# Designing a minibinder for a ClpS core domain

The surface this binder covers is made of two helices and their neighbouring loops, with exposed hydrophobic side chains among histidines and charged residues. It belongs to a Flavobacteriales protein containing the core domain of the adaptor protein ClpS.

Target sequence: MEQEFDYIKDGKDYNKVSESKLILIDDDYNTFDHVVDCLVSLCDHNKIQAEQCALLTHHKGFCEILNGKSIDLELIKKDLLIYGLNVKVI

The starting binder, a helical design of 94 residues: MRISLERLIEALIEVLFVVVLGERGRSVEEVIEEALEVAAEELIRQYGPSEEVLREAERLREAIKALAREVIEEYRRSGIKDPEEFLRRRRARQ

This is the structural model for those sequences.
């Protein structure tokens, strides 16, 4: 057959991880500049990228701000939660 | 999140300005119209729809058009290649 995979199929294998997304969700209590500062300092955004994500979150209610391995994003999520941002890993 | 209308307009112009310069095929007019829609929606969201709010939104539309045109023309004359560097220097002059 094809020289492909010895994947463990189905949902038994927690070690087969697709790339996850960190989602910022809008709120009524954070200021725009606080959110921008957090994205720059904690998510390695440059200022324009952070402003874009914050504007999209404000306009649409949510925005993807990072993607990567779930374990890495959960660590960043913990920091963002401490600074009061509403975030989820999906 | 909480944002003043003035700060929203500033952020919209900066982000859309960089997007226009990074994406081919987008005109200055398209950038301006997007900023106008977002700013008008926020004004209505903050104050509710009324004749007075709608008139204010229209005055704001004209002010945003003038500001966006001015910023883009300044950039084209500046010789600065990086839009973010241009915006940083522009703020420092004011």
């Amino acid at each position: 057959m094809e020289q492909e995979f010895d994947y463990i199929k189905d949902g038994k294998d927690y070690n087969k991880v697709s790339e996850s997304k960190l989602i910022l969700i809008d709120d009524d209590y954070n200021t725009f500049d606080h959110v921008v500062d957090c994205l720059v300092s904690l998510c390695d955004h440059n200022k324009i990228q952070a402003e874009q994500c914050a504007l999209l979150t404000h306009h649409k209610g949510f925005c993807e701000i990072l993607n990567g391995k779930s374990i890495d994003l959960e660590l960043i999520k913990k920091d963002l939660l401490i600074y009061g941002l509403n975030v989820k890993v999906i | 999140m909480r944002i003043s209308l003035e700060r929203l307009i500033e952020a919209l112009i900066e982000v859309l300005f960089v997007v226009v310069l990074g994406e081919r095929g987008r005109s200055v007019e398209e950038v301006i119209e997007e900023a106008l829609e977002v700013a008008a929606e926020e004004l209505i969201r903050q104050y509710g729809p009324s004749e007075e709010v709608l008139r204010e939104a229209e005055r704001l539309r004209e002010a945003i058009k003038a500001l966006a045109r001015e910023v883009i023309e300044e950039y084209r004359r500046s010789g600065i290649k990086d839009p973010e560097e241009f915006l940083r220097r522009r703020r420092a002059r004011q």

All structures and outcomes here come from computational prediction, with no experiment behind them. Each variant is made from, and compared with, the best design so far, called the template.

## Leucine 36 to lysine, alanine 63 to arginine, lysine 65 to arginine

What do basic residues in binder helices 2 and 3 do? They are predicted to strengthen binding, and this variant becomes the template. None of these positions steadily touches the target, before or after. Binder Arg7 gains packing against target Asp33, but the contacts do not explain how the mutations help.

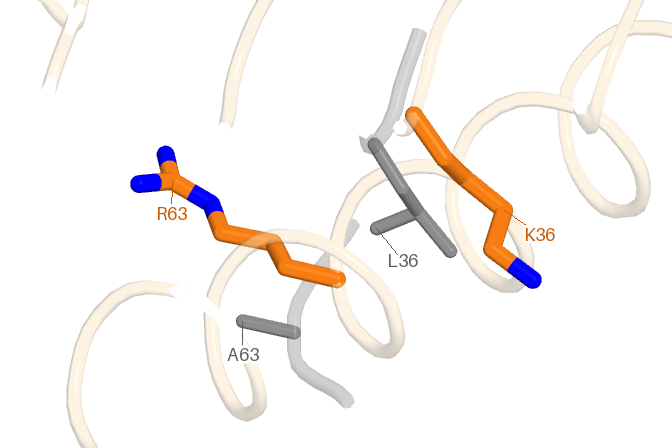
Leucine 36 to lysine and alanine 63 to arginine, with old side chains gray and new ones orange; target residues, blue in close-ups, are too distant to appear. Throughout, dashed lines are the polar contacts of just the one model drawn; the description keeps to bonds found in a majority of the models.

## Alanine 11 to glutamine, valine 38 to asparagine

How do amides fare at small hydrophobic positions? Predicted binding is much weaker. In the template, Ala11 rests against target Phe32 and Leu55, and Val38 against target His59. The variant cannot be placed reliably, perhaps because polar groups suit these close contacts poorly.

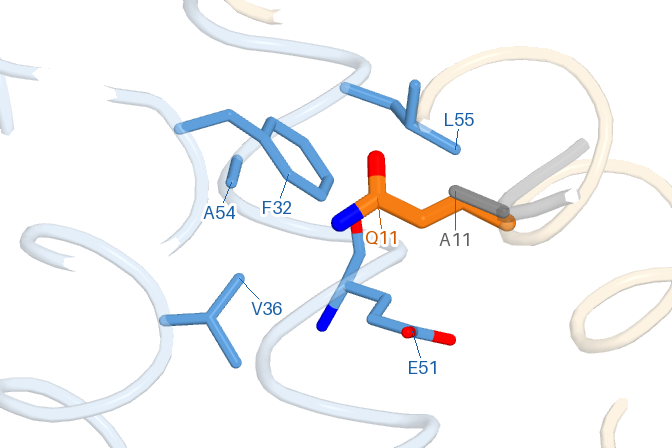
Alanine 11 to glutamine, overlaid on the template's pose, with target Phe32, Glu51 and Leu55.

## Leucine 12 to phenylalanine

What about an aromatic ring in helix 1? It is predicted to weaken binding greatly. The ring meets target Leu55, as leucine does, but binder Val15 loses its contact with that residue. Binder Met1 also loses its backbone hydrogen bond to target His58, and binder Arg7 its packing against target Asp33. The extra bulk may shift how the binder sits.

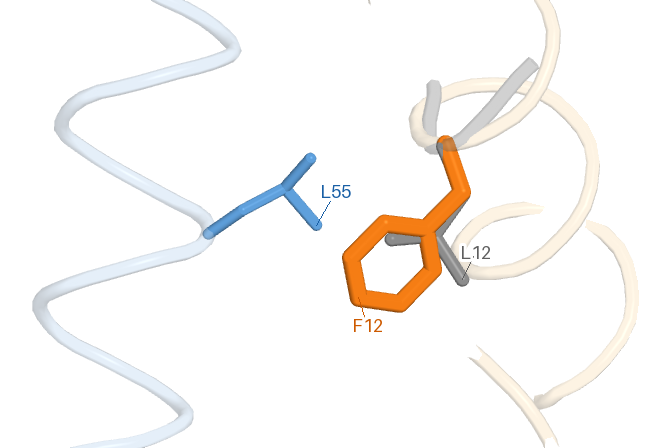
Leucine 12 to phenylalanine, beside target Leu55.

## Leucine 12 to glutamate, leucine 87 to methionine

And if these leucines become an acid and a thioether? The pair is expected to hurt badly. Glu12 still lies against target Leu55 and adds a hydrogen bond to target His59, while position 87 only grazes target Ile48 either way. Target His58, however, loses its hydrogen bond with binder Met1 and its packing with binder Glu42. A carboxylate is probably a poor partner for Leu55, though its effect is not isolated.

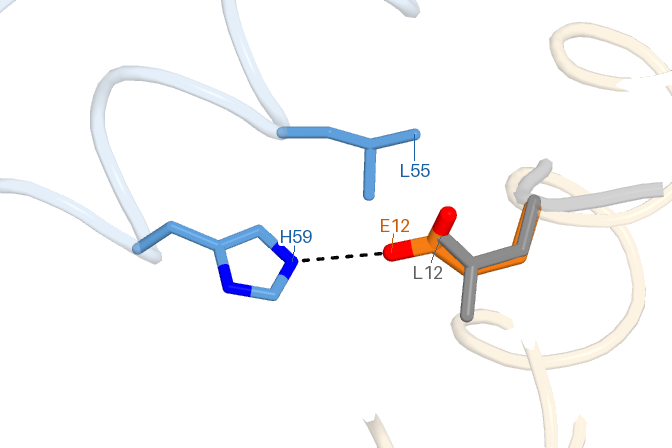
Leucine 12 to glutamate, with target Leu55 and His59.

## Lysine 36 to leucine, glutamate 41 to alanine, isoleucine 44 to glutamate

What follows from rearranging the charges on helix 2? Predicted binding is weaker. Position 41 skims target His59 with either side chain, and positions 36 and 44 make no lasting target contact, so the interface offers no explanation.

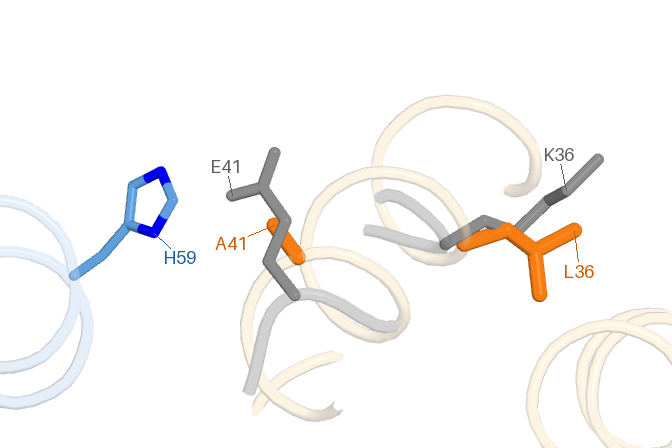
Glutamate 41 to alanine and lysine 36 to leucine, with target His59.

## Methionine 1 to leucine, leucine 8 to glutamine, valine 15 to leucine

How do two conservative swaps and a new amide play out? They are predicted to destabilize the complex severely, leaving no trustworthy binding mode. The template's Met1 nestles among target Phe32, Val35, Ala54, Thr57 and His58, and its Val15 meets target Glu51, Gln52 and Leu55, while its Leu8 just brushes Leu55. Leucine's shape may fit one of the first two sites poorly, but the mutations cannot be separated.

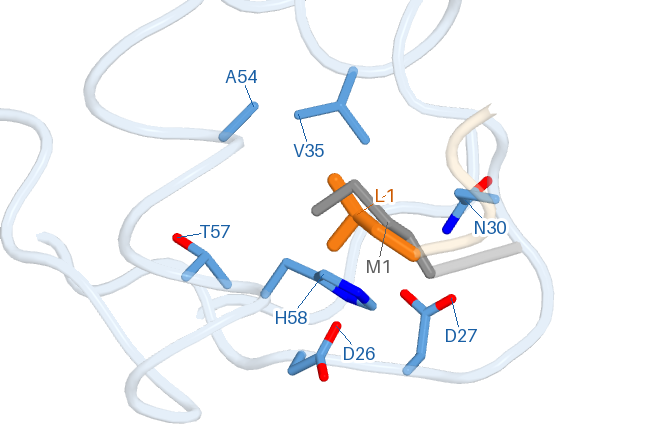
Methionine 1 to leucine, among target Asp26, Asp27, Val35, Ala54, Thr57 and His58.

## Isoleucine 3 to threonine, leucine 12 to glutamine, valine 15 to isoleucine

What if two side chains turn polar and a third grows? Predicted binding is far weaker, and the binder's placement becomes uncertain. In the template, Ile3 covers target Phe32 and His58, while Leu12 and Val15 share target Leu55. Lost hydrophobic cover, crowding at position 15, or both could be responsible.

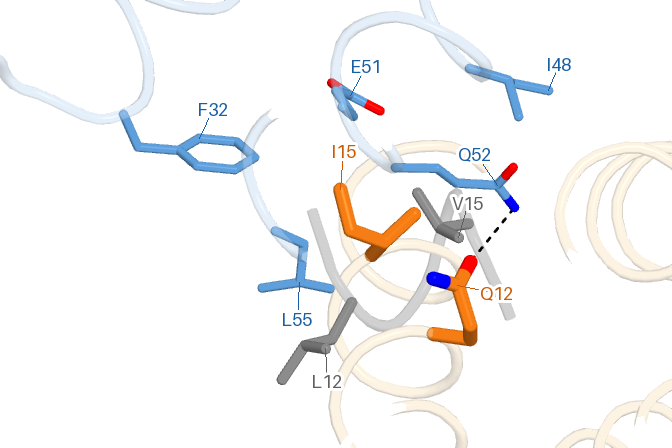
Valine 15 to isoleucine and leucine 12 to glutamine, with target Phe32, Ile48, Glu51, Gln52 and Leu55.

## Glutamate 41 to alanine

What does this helix 2 mutation do alone? It is predicted to be helpful, and joins the template. Alanine, like glutamate, hardly reaches target His59, but binder Leu8 now settles against target Leu55, suggesting a small adjustment in fit. The earlier setback with Ala41 therefore probably comes from its companions at positions 36 and 44.

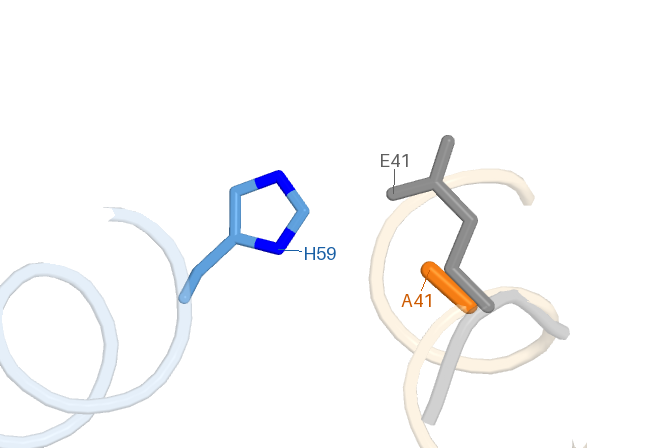
Glutamate 41 to alanine, near target His59.

## Glutamate 14 to aspartate

Does the length of this helix 1 acid matter? Shortening it is predicted to weaken binding. Asp14 picks up contact with target Ile48 but keeps a negative charge beside target Glu51, so any repulsion likely persists. Binder Leu8 also slips away from target Leu55.

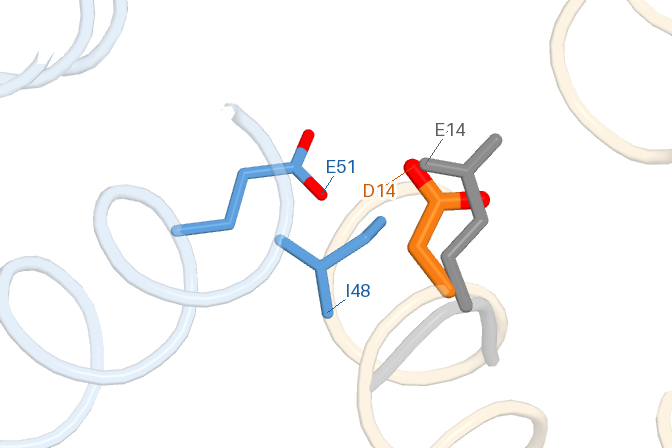
Glutamate 14 to aspartate, with target Ile48 and Glu51.

## Isoleucine 3 to leucine, alanine 11 to arginine, glutamate 84 to asparagine

What comes of mutating the opening loop and helices 1 and 4 together? The combination is predicted to be very harmful, and no convincing complex emerges. The template's Ile3 and Ala11 both touch target Phe32, whereas its Glu84 only skirts target Asn46. A long, charged arginine in alanine's small hydrophobic space is a plausible cause, though unproven.

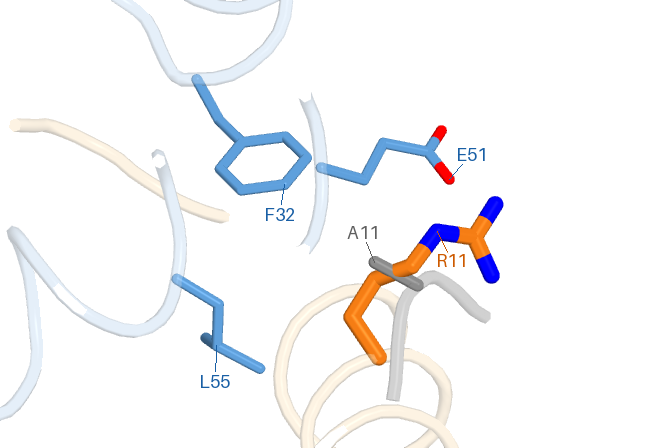
Alanine 11 to arginine, with target Phe32, Glu51 and Leu55.

## Arginine 7 to tyrosine, valine 38 to histidine, arginine 91 to aspartate

How does the binder respond to replacing two arginines and a valine? Predicted binding is much weaker, with no dependable placement. The template's Arg7 lies on target Phe32 and forms salt bridges with target Asp33 and Glu51, which tyrosine cannot reproduce. That loss may outweigh any relief from removing binder Arg91 near target Lys47. Binder His38 could also disturb the contact with target His59.

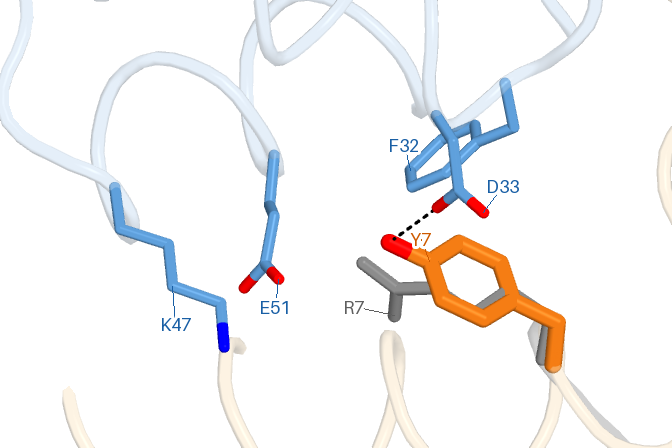
Arginine 7 to tyrosine, with target Phe32, Asp33, Lys47 and Glu51.

## Arginine 2 to histidine, alanine 11 to leucine, valine 38 to glutamine

What about a ring in the opening loop and longer side chains on the helices? Together they are expected to hurt. His2 keeps the backbone hydrogen bonds to target Asn30 and Phe32 and adds contacts with target Asp28 and Tyr29. Leu11 extends its packing to target Glu51, and Gln38 still meets target His59. Binder Arg7, however, loses target Phe32 and its salt bridge to Glu51, which pairs with binder Arg91 instead. Leu11 may be displacing Arg7, at a cost the new contacts do not repay.

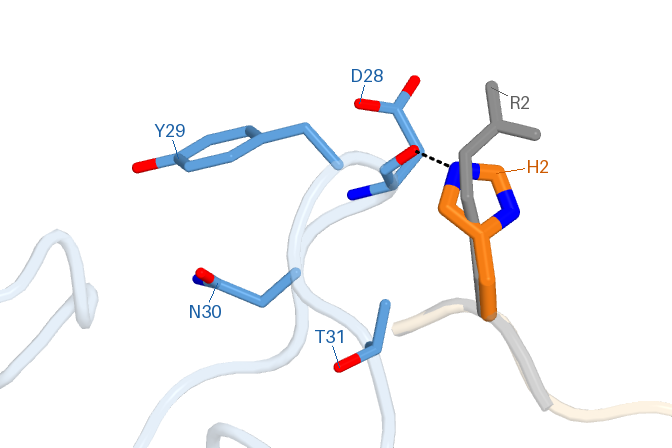
Arginine 2 to histidine, along target Asp28, Tyr29, Asn30 and Thr31.

## Leucine 12 to methionine, valine 15 to phenylalanine, glutamate 84 to tyrosine

How do a methionine and two aromatic rings fare? They are predicted to destabilize the complex greatly, and its arrangement is left in doubt. The template's Leu12 and Val15 both press on target Leu55, while its Glu84 is peripheral. Phenylalanine may be too large for valine's place, although no variant tests it alone.

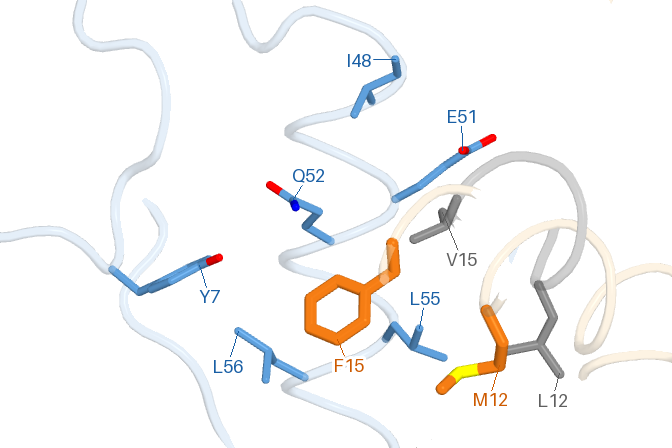
Valine 15 to phenylalanine and leucine 12 to methionine, with target Ile48, Glu51, Gln52, Leu55 and Leu56.

## Leucine 8 to phenylalanine, glutamate 14 to methionine, alanine 41 to arginine

What if helix 1 becomes more hydrophobic and helix 2 more basic? Predicted binding is weaker. Phe8 keeps target Leu55 and reaches target His58, Met14 trades a like charge near target Glu51 for contact with target Ile48, and Arg41 leans more fully on target His59. These apparent gains do not explain the result, though the variant does give up the favored Ala41.

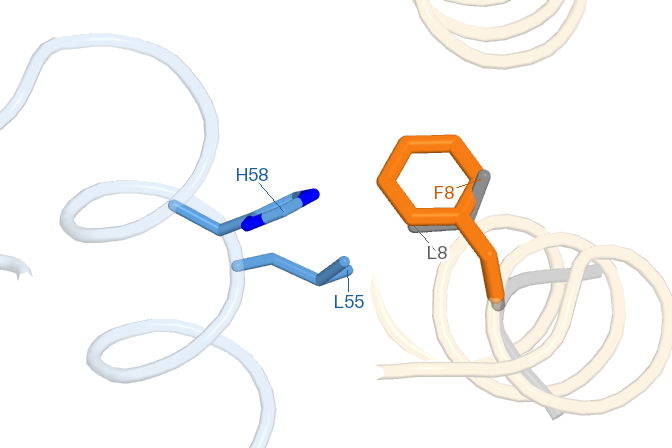
Leucine 8 to phenylalanine, with target Leu55 and His58.

## Valine 19 to threonine

Does exchanging a methyl for a hydroxyl in helix 1 matter? It is predicted to weaken binding sharply. Valine's faint contact with target Gln52 disappears, as does binder Leu8's packing against target Leu55. Such small changes hardly account for the drop; valine may instead support the binder's own fold.

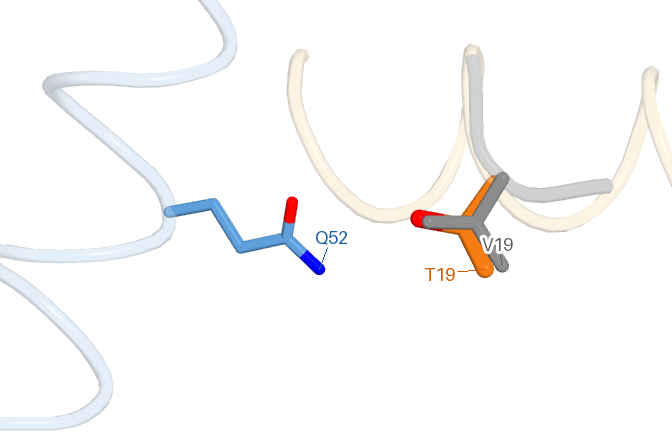
Valine 19 to threonine, near target Gln52.

## Valine 19 to proline, alanine 41 to leucine

What do other nonpolar residues do at these edge positions? They are expected to hurt considerably. Pro19 loses touch with target Gln52, Leu41 still only grazes target His59, and binder Leu8 again leaves target Leu55. Proline lacks a backbone amide hydrogen and may distort helix 1, consistent with a structural role for valine.

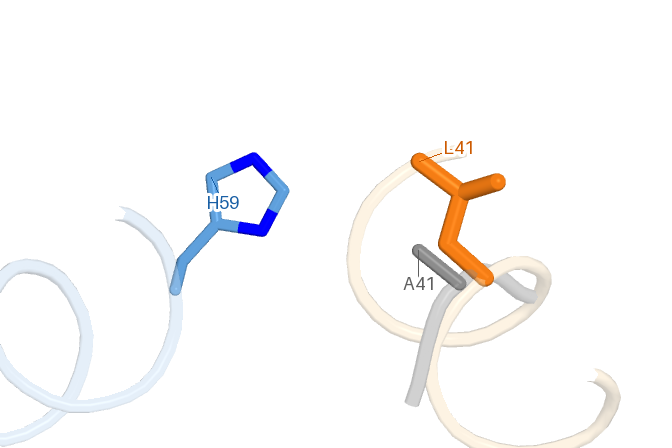
Alanine 41 to leucine, near target His59.

## Glutamate 14 to arginine, glutamine 46 to arginine

What happens when helices 1 and 2 each gain an arginine? The pair is predicted to stabilize the complex, and both enter the template. Arg14 replaces a like charge near target Glu51 with a salt bridge and lies against Glu51 and target Ile48, despite nearing target Lys47. Position 46 has no steady target contact in either form. The charge reversal is thus the likelier cause, though it is not tested alone.

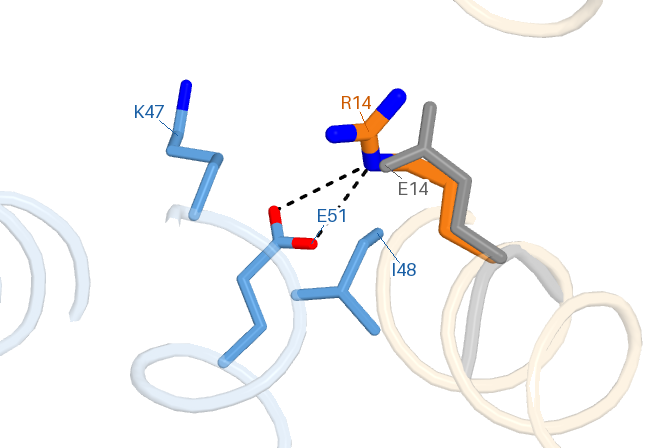
Glutamate 14 to arginine, with target Lys47, Ile48 and Glu51.

## What this target wants from a binder

The best design overall: MRISLERLIEALIRVLFVVVLGERGRSVEEVIEEAKEVAAAELIRRYGPSEEVLREAERLRERIRALAREVIEEYRRSGIKDPEEFLRRRRARQ

It carries Arg14, Lys36, Ala41, Arg46, Arg63 and Arg65, and its predicted binding is far stronger than the starting design's, with a confidently modelled interface.

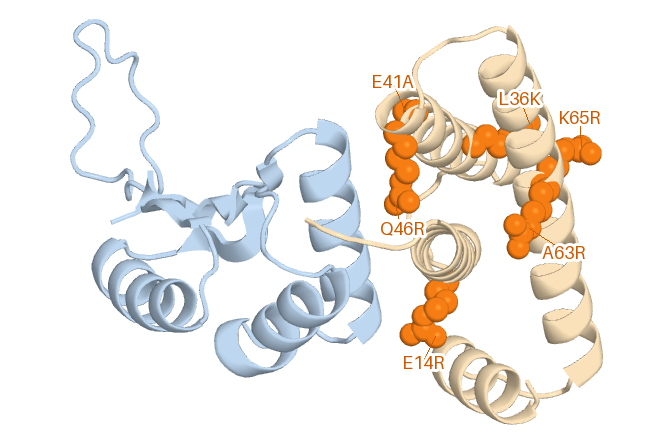
The final complex, with the target pale blue, the binder pale orange and side chains that differ from the start as orange spheres.

The predictions favor keeping the binder's opening loop. Met1 fills the hollow around target Val35 and Ala54, Ile3 covers target Phe32 and His58, and the backbone of the first two residues hydrogen bonds to the target. Along helix 1, they favor aliphatic residues of the original sizes: Leu8, Ala11, Leu12 and Val15 around target Leu55, with Val19 at the edge.

Around this core, the preferred design sets Arg7 against target Asp33 and Glu51, and Arg14 against Glu51. On helix 2, it keeps Val38 and Glu42 on the target's histidines, with a small alanine at position 41.

The changes to avoid are a ring at binder position 12, aspartate at 14 and threonine at 19, each predicted to be harmful alone. Combined mutations also argue, less directly, against polar or bulkier residues in the hydrophobic core, proline in helix 1, and anything that removes or displaces Arg7.